# A helical minibinder against a DUF503 domain-containing protein

The starting design is a 94-residue minibinder that lays its third helix between a helix and a strand of its target, a DUF503 domain-containing protein from Desulfuromonadales. Every structure and binding effect described here is predicted by computation, not measured in a laboratory.

Target sequence: MVVGVLRLDIRLYDTQSLKQKRSQVNKITARLRSRYPVSVAEVGCQDLLQRAVIGLSMTAGSESQLESVFHKVESEIESCGFAELLDTDVEFLHYGEDFS

Starting binder: MSEELREVMEEAAELERRRRELLAQAPHTELERMILGKIARHLRILEEALRLAAEAGPEAEKVYLKLAKRYKAKAKWSILRARRVIAKRRRAEQ

Computed backbone of the complex, before any changes:
Amino acid sequence: MVVGVLRLDIRLYDTQSLKQKRSQVNKITARLRSRYPVSVAEVGCQDLLQRAVIGLSMTAGSESQLESVFHKVESEIESCGFAELLDTDVEFLHYGEDFS
Amino acid sequence: MSEELREVMEEAAELERRRRELLAQAPHTELERMILGKIARHLRILEEALRLAAEAGPEAEKVYLKLAKRYKAKAKWSILRARRVIAKRRRAEQ
């Protein structure tokens, strides 16, 4: 069993209030949640108007399955037109491999 | 030396070749330089972990190999992103 974690540091363009920022972040996280088998939330920079850190996780049988989904996630953010992907980081957490 | 350690060492060499290919596509933007710098840092940690794994006894090898695989995944991830960012910039410049 592998758990993948993806951390996305994004810039949001031209947000002028925390209400507007929250709306844009909610659009991003809702879209990701509806299209991919991921758990997703804003996890950092909540008090900044034009920055957000989004964390997501997924369970799969292999790193390759996780990489395929996470690549699509990053590409979707890079192409959405209202956010810029500043940084990403990935972790793969393996469980149950040492039962023997 | 385990077969798994040898396989990760081969993958590390391939990732270093890919990093050099990306560096050769200069000049780079500030974002591209930041991603390439991150790749270099992750590959240095990967190579150190592999060196320690090769020097370790059987039990300690597992610990260093786990660390190596972690940083292999991070470097591979950043290489894939660098390729996309550079390709997008080149299209915009045409």

The site is rich in acidic residues. The binder's Lys76, Arg81 and Arg84 pair with glutamates on the target helix, while its Lys38, Arg70 and Lys74 pair with Asp87, Glu91 and Asp89 on the strand. The binder's Trp77 lies between the two edges. Each mutant is compared with the parent sequence, meaning the best design up to that point.

## The strand and the middle of the site

The first replacement is Arg81Trp. The binder's arginine forms a salt bridge with target Glu78, rests against Leu85 and hydrogen-bonds to the backbone of Leu85 and Leu86. The calculation favors the mutant, which becomes the parent sequence. Trp81 lies along the target strand from Leu85 to Thr88, and burying its broad, rigid ring probably repays the loss of polar contacts made by a flexible side chain.

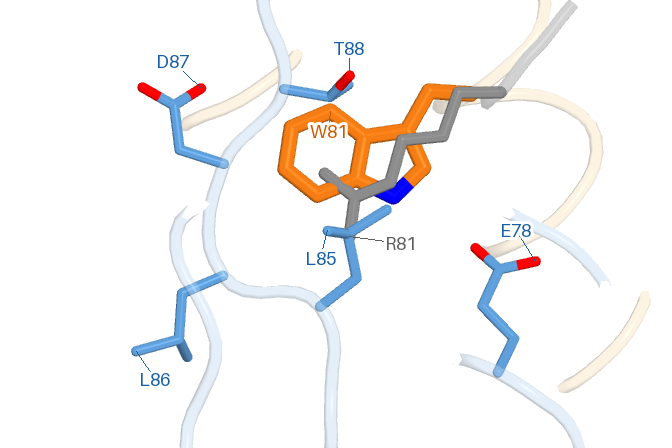
Arg81Trp beside target Glu78 and Leu85 to Thr88, with the old side chain gray, the new one orange and target residues blue. These views use one predicted model apiece and draw its polar contacts as dashes; the text follows the consensus of the predictions, so the two can differ.

Lys38His + Lys74Pro + Trp77Tyr + Arg84His changes the binder's partners for target Asp87, for Asp89 and Glu91, for the surface around Leu6 and Val90, and for Glu74 and Glu78, respectively. It is strongly disfavored, and no reliable binding pose emerges. Lost positive charge and a helix-breaking proline are both plausible causes.

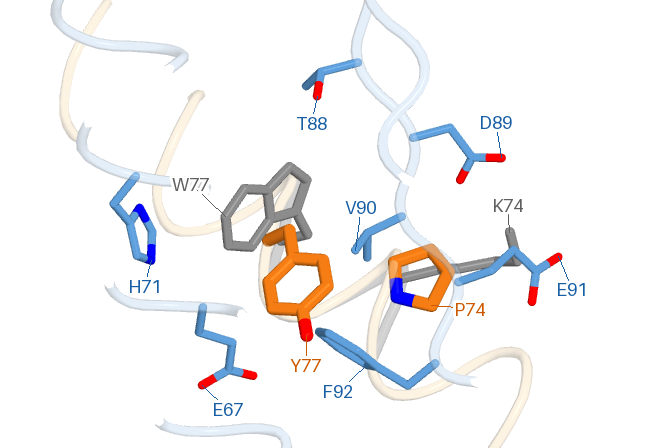
Trp77Tyr and Lys74Pro laid onto the parent's pose, near target Glu67, His71 and Thr88 to Phe92.

In Lys38Arg + Arg70Lys + Leu80Phe, the original residues touch target Asp87 and Thr88, Glu91, and His71, respectively. This combination is disfavored by the calculation. Each new residue keeps the same partners, although the binder's Lys74 loses its salt bridge to Glu91. These small differences do not single out a cause.

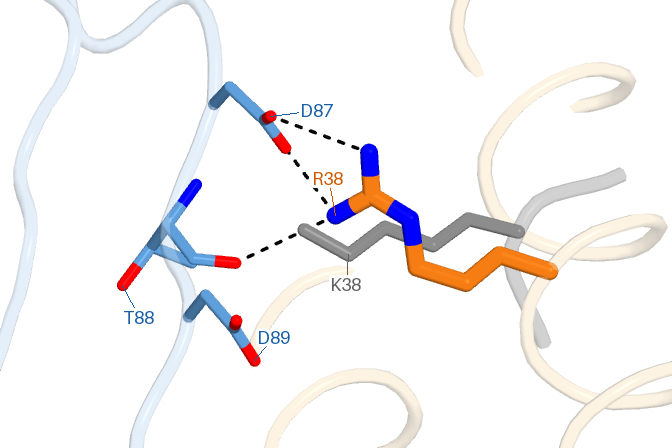
Lys38Arg beside target Asp87, Thr88 and Asp89.

Lys74Leu replaces a lysine that bridges target Asp89 and Glu91 and hydrogen-bonds to the backbone of Val90. The calculation strongly disfavors it. Leucine merely leans on Asp89, and a new salt bridge from the binder's Lys38 to that aspartate does not compensate. A hydrocarbon side chain probably leaves this acidic spot without the polar partner it needs.

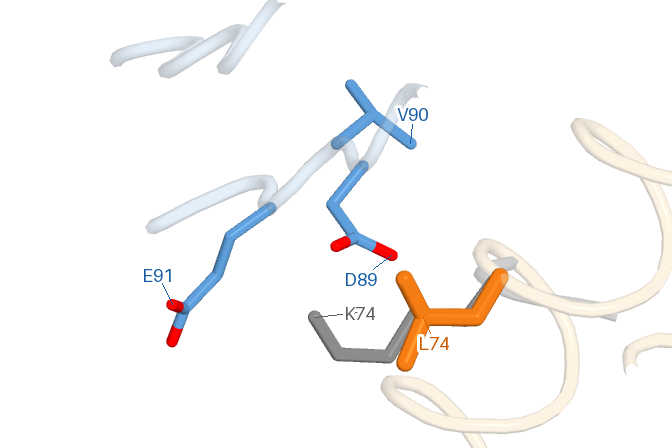
Lys74Leu beside target Asp89, Val90 and Glu91.

Next comes Leu31Phe + Arg70Ser + Lys74Arg + Trp81Phe. The binder's Leu31 grazes target Leu85 and Leu86, Arg70 and Lys74 hold the strand's acidic residues, and Trp81 covers Leu85 to Thr88. The mutant is heavily disfavored and cannot be placed on the target with confidence. Even conservative replacements alter reach and shape, but their effects cannot be separated here.

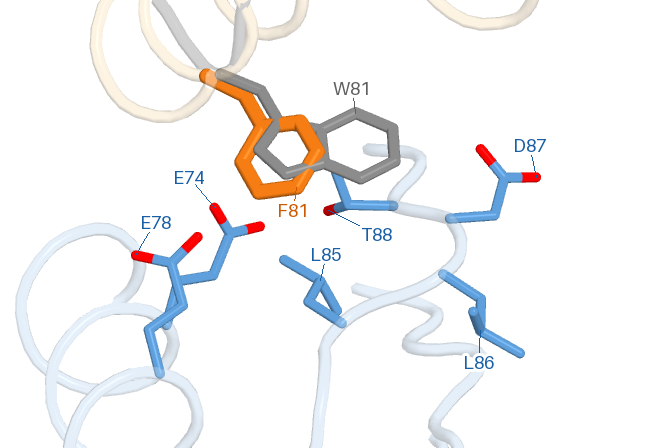
Trp81Phe laid onto the parent's pose, near target Glu74, Glu78 and Leu85 to Thr88.

## Around target Glu91 and Phe92

Ala73Gly removes the binder methyl group that sits against target Phe92, a change the calculation disfavors. Glycine only brushes Val90, and the binder's Leu80 loses contact with target His71. The methyl probably fills a small space usefully, and glycine also tends to loosen a helix.

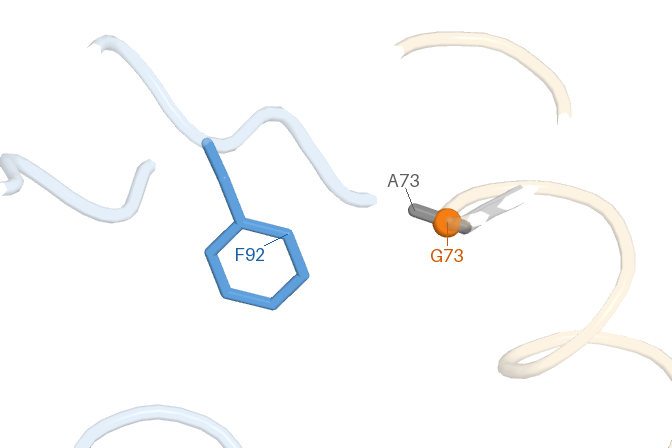
Ala73Gly beside target Phe92.

Arg70Lys, now alone, replaces the arginine that lies against target Glu91 and pairs with its charge. The calculation is essentially indifferent, so the parent sequence stays. Lysine keeps both interactions, suggesting that either positive residue serves. The binder's Lys74 again loses Glu91, so that loss is unlikely to explain the earlier result for Lys38Arg + Arg70Lys + Leu80Phe.

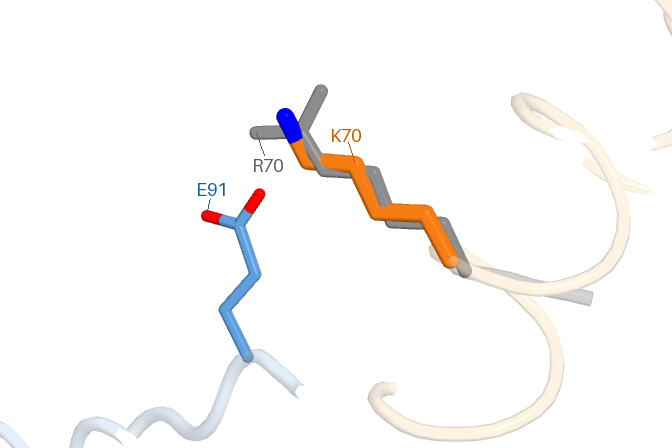
Arg70Lys beside target Glu91.

Lys74Tyr returns to the lysine that engages target Asp89, Val90 and Glu91. It is disfavored by a wide margin. Tyrosine contacts Val90 and hydrogen-bonds to Glu91, while the binder's Lys38 again picks up Asp89. Taken with the leucine mutant, this suggests that neither packing nor a neutral hydrogen bond can stand in for the lysine's charge and backbone bond.

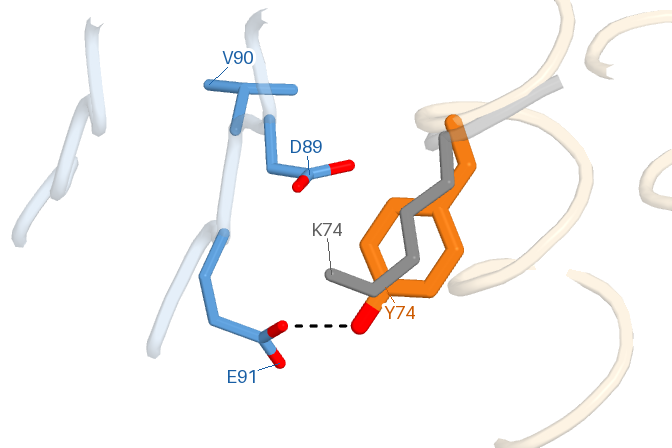
Lys74Tyr beside target Asp89, Val90 and Glu91.

## Between the target helix and strand

His42Asn + Glu47Leu + Trp77His changes two binder residues without lasting target contacts, along with the central tryptophan. Trp77 touches target Leu6, Glu67, Phe70, His71 and Val90, and hydrogen-bonds to Glu74 and Thr88. Favored by the calculation, this mutant becomes the parent sequence.

His77 retains Glu67, Val90 and the hydrogen bond to Glu74, while Asn42 and Leu47 stay clear of the target. The binder's Arg84 now settles against target His71 and Ser75, whereas its Lys76 loses Glu67 and its Leu80 loses His71. A smaller ring may let the helix seat differently, but the other replacements could also contribute through the binder's fold.

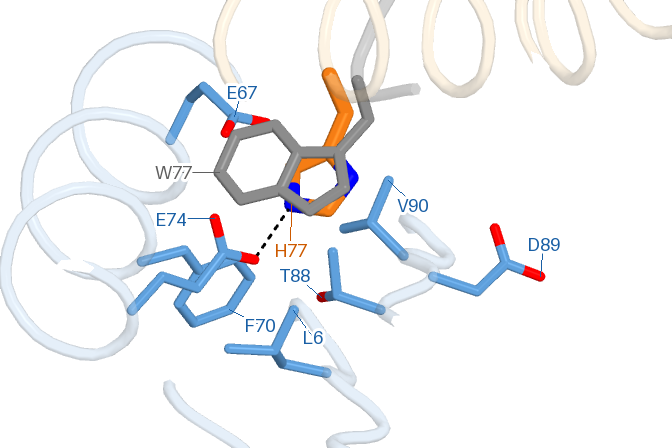
Trp77His among target Leu6, Glu67, Phe70, Glu74 and Thr88 to Val90.

Ala73Glu puts a longer, charged side chain where alanine meets target Phe92. The calculation strongly disfavors this replacement. Glutamate still touches Phe92 but also presses against target Glu63, so repulsion between like charges is the likely cost.

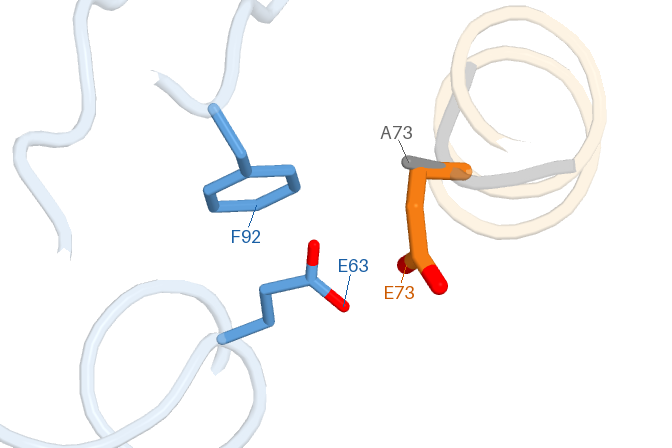
Ala73Glu beside target Glu63 and Phe92.

## The target helix and contacts across the site

Arg70Val + Arg84Met + Val85Leu + Lys88Arg alters both edges. The binder's Arg70 pairs with target Glu91, and Arg84 pairs with Glu74 and Glu78 while contacting His71 and Ser75. Its Val85 skims Glu78, and Lys88 hydrogen-bonds to that residue's backbone. The mutant is strongly disfavored.

Met84 covers the same surface without the salt bridges, Leu85 rests on Glu78, and Arg88 bonds to Ser75. Val70 makes no lasting contact, and the binder's Lys74 also loses Glu91. The added packing probably cannot offset so much lost charge pairing.

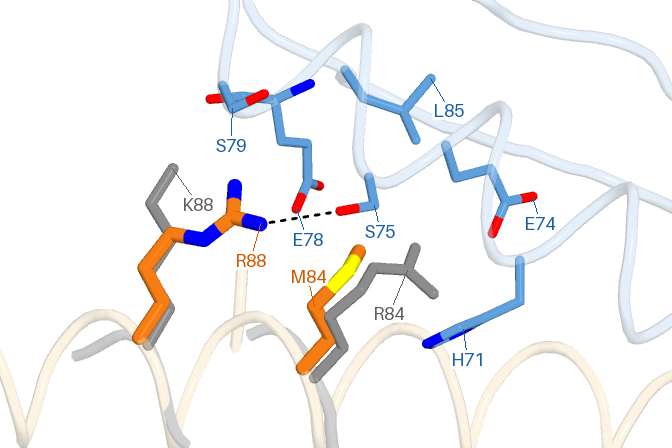
Arg84Met and Lys88Arg near target His71, Glu74, Ser75 and Glu78.

Lys38Leu + His77Asp + Arg84His + Val85His replaces the binder's partner for target Asp87, its central histidine by Glu67, Glu74 and Val90, and two residues facing Glu78. The calculation disfavors it heavily and finds no dependable pose. Removing positive charges while placing an aspartate among glutamates probably works against this acidic site.

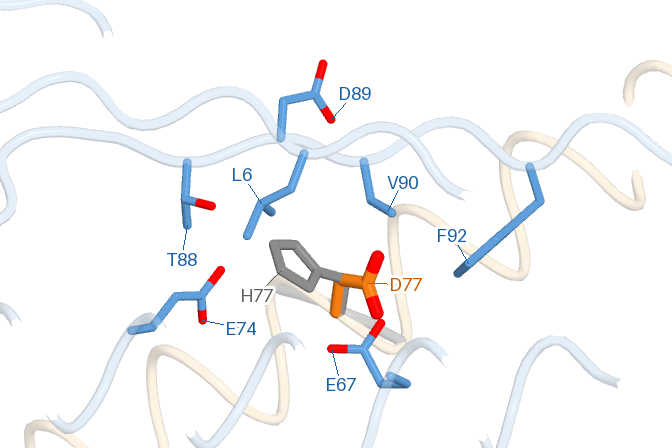
His77Asp laid onto the parent's pose, near target Glu67, Glu74 and Val90.

Arg19Glu reverses a charge on the binder's first helix, where the arginine has no lasting target contact. The mutant is neither favored nor disfavored and is not carried forward. Glutamate makes no contact either, suggesting that charge matters much less away from the interface.

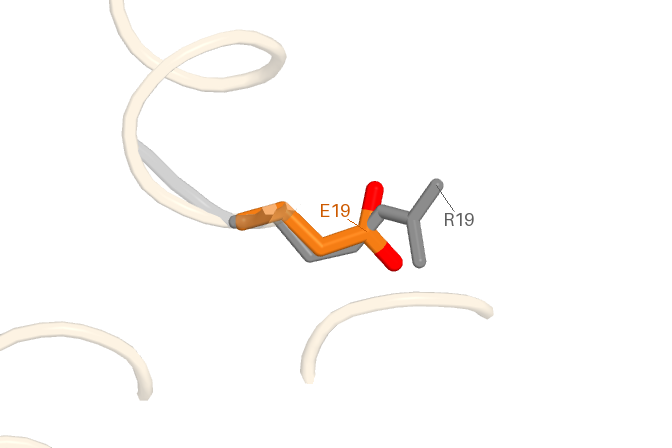
Arg19Glu, with no target residue close enough to be drawn.

Lys74Gln + His77Arg + Arg84Gln + Lys88Arg changes the binder's links to target Asp89 and Glu91, to the central surface at Glu67 and Val90, and to the helix at Glu74 and Glu78. It too is strongly disfavored, with no credible pose. The glutamines cannot form the former salt bridges, and arginine may fit the center poorly despite its charge.

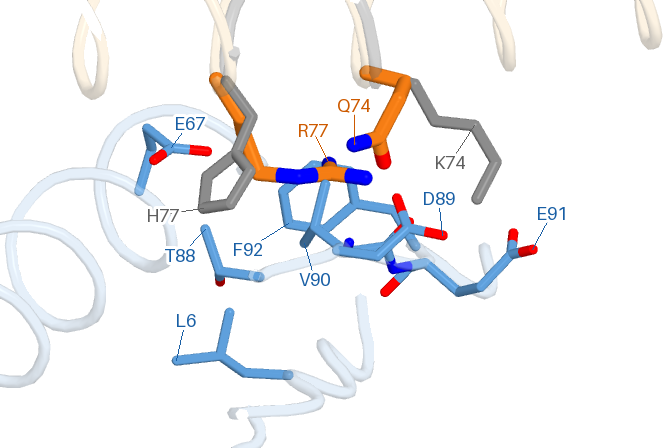
His77Arg and Lys74Gln laid onto the parent's pose, near target Glu67 and Thr88 to Phe92.

In Lys38Tyr + Arg70Lys + Trp81Gln + Arg84Ala, the outgoing lysine and arginines pair with target Asp87, Glu91, and Glu74 and Glu78. The tryptophan covers the strand and, in this parent sequence, also hydrogen-bonds to Glu78. The calculation strongly disfavors the mutant and leaves its placement uncertain. Arg70Lys was tolerated alone, so the lost ring and lost charges are the likelier causes.

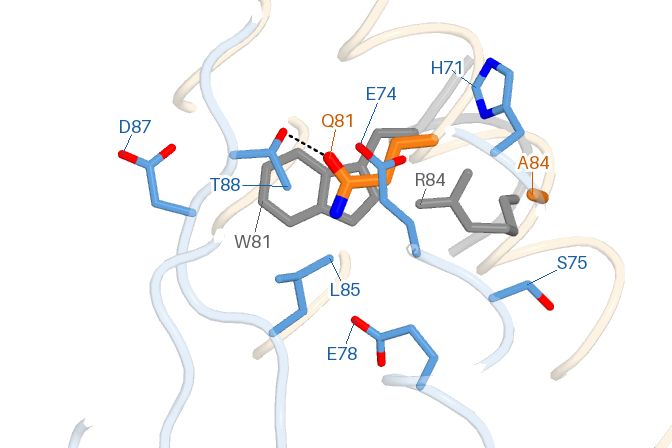
Trp81Gln and Arg84Ala laid onto the parent's pose, near target Glu74, Glu78, Leu85 and Thr88.

## Target Asp87, Glu78 and Glu67

Lys38Arg on its own replaces a lysine that pairs with target Asp87 and lies near the like-charged target Arg7. The result is disfavored by the calculation, even though arginine reaches both Asp87 and Asp89. The contacts do not explain this, and they show that an extra salt bridge need not improve predicted binding. The same replacement may have hurt the earlier mutant that contained it.

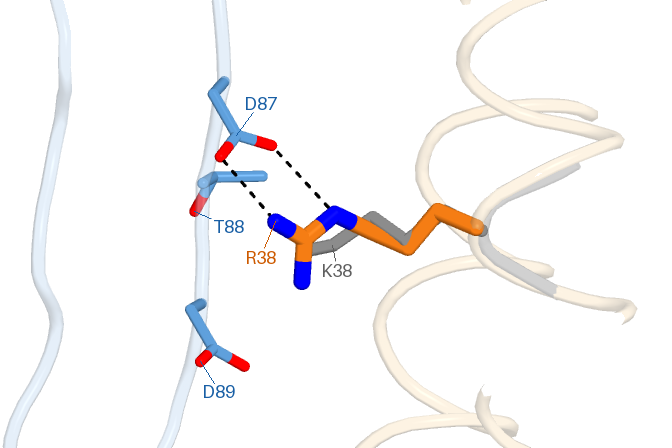
Lys38Arg next to target Asp87, Thr88 and Asp89.

Ala73Leu + Leu80Val + Arg84Glu + Lys88Gln changes the binder's contact with target Phe92, its glancing contact with Glu67, its salt bridges to Glu74 and Glu78, and its bond to the Glu78 backbone. The mutant is heavily disfavored, and its pose is unreliable. Glu84 would face acidic residues and Leu73 may crowd Phe92, though neither effect is isolated.

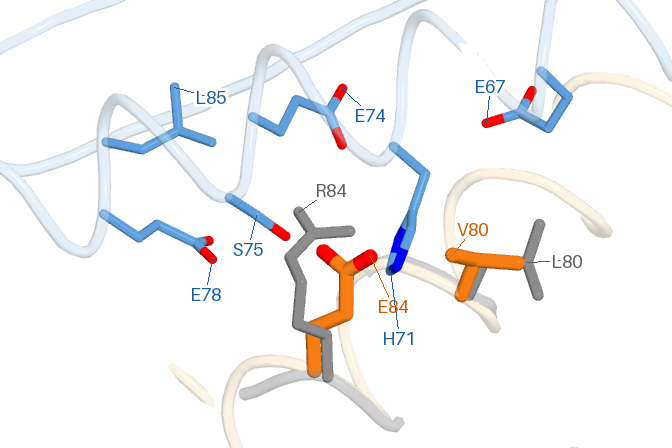
Arg84Glu and Leu80Val laid onto the parent's pose, near target Glu67, His71, Glu74 and Glu78.

Lys88Asn shortens the binder side chain that hydrogen-bonds to the backbone of target Glu78. The calculation shows no real preference, and the parent sequence keeps its lysine. Asparagine hardly reaches Glu78, so this peripheral bond probably contributes little.

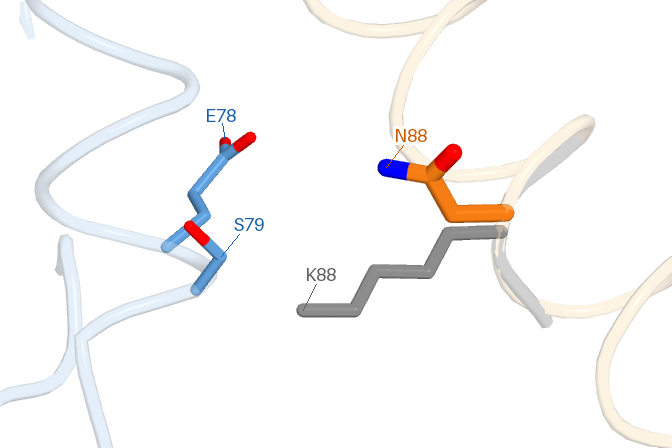
Lys88Asn beside target Glu78 and Ser79.

In Leu5Val + Lys76Arg + Leu80Arg + Ala82Gly, only Leu80 touches the target in the parent sequence, lightly at Glu67. The calculation favors the combination, and all its replacements are carried forward. Arg80 forms a salt bridge with Glu67, which had lost its pairing with the binder's Lys76, while the other new residues make no lasting contact. That bridge is the likeliest explanation, although Leu80Arg is not tested alone.

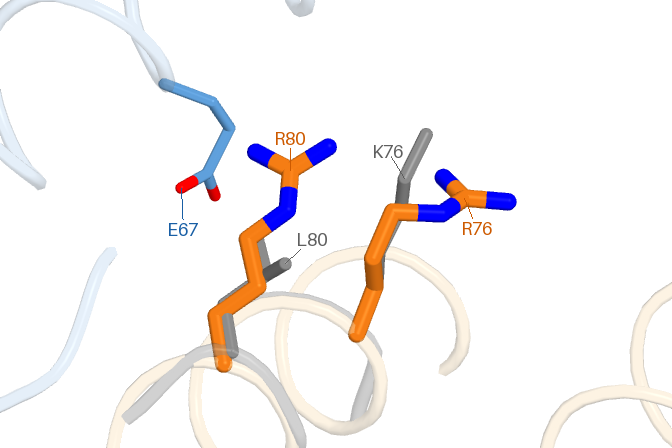
Leu80Arg and Lys76Arg near target Glu67.

## What the target asks of a binder

The best design overall carries Leu5Val + His42Asn + Glu47Leu + Lys76Arg + Trp77His + Leu80Arg + Trp81 in place of the original Arg81, together with Ala82Gly. The calculation strongly favors it over the start and models its interface with confidence.

Final binder: MSEEVREVMEEAAELERRRRELLAQAPHTELERMILGKIARNLRILLEALRLAAEAGPEAEKVYLKLAKRYKAKARHSIRWGRRVIAKRRRAEQ

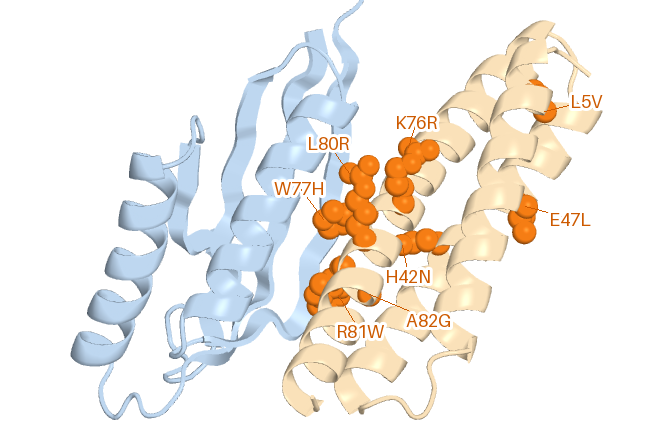
The whole final complex, with the target pale blue, the binder pale orange and side chains that differ from the start shown as orange spheres.

The predictions favor rings in the middle of the interface, flanked by well-placed positive charges. The binder's Trp81 covers target Leu85 to Thr88 and is the only gain traced to a single replacement. His77 fits between target Glu67 and Val90 and bonds to Glu74, though its support comes from a combined mutant. Ala73 supplies a small nonpolar contact with target Phe92.

Along the strand, the predictions favor lysine at binder position 74 for target Asp89 and Glu91, lysine over arginine at 38 for Asp87, and either one at 70 for Glu91. Along the target helix, combined mutants support arginine at binder position 84 for Glu74 and Glu78, and at 80 for Glu67. Binder positions 19 and 88 appear more forgiving.

The predictions argue against uncharged replacements for the binder's Lys74, glycine or glutamate at its position 73, acidic side chains facing the target's glutamates, and giving up several salt bridges at once.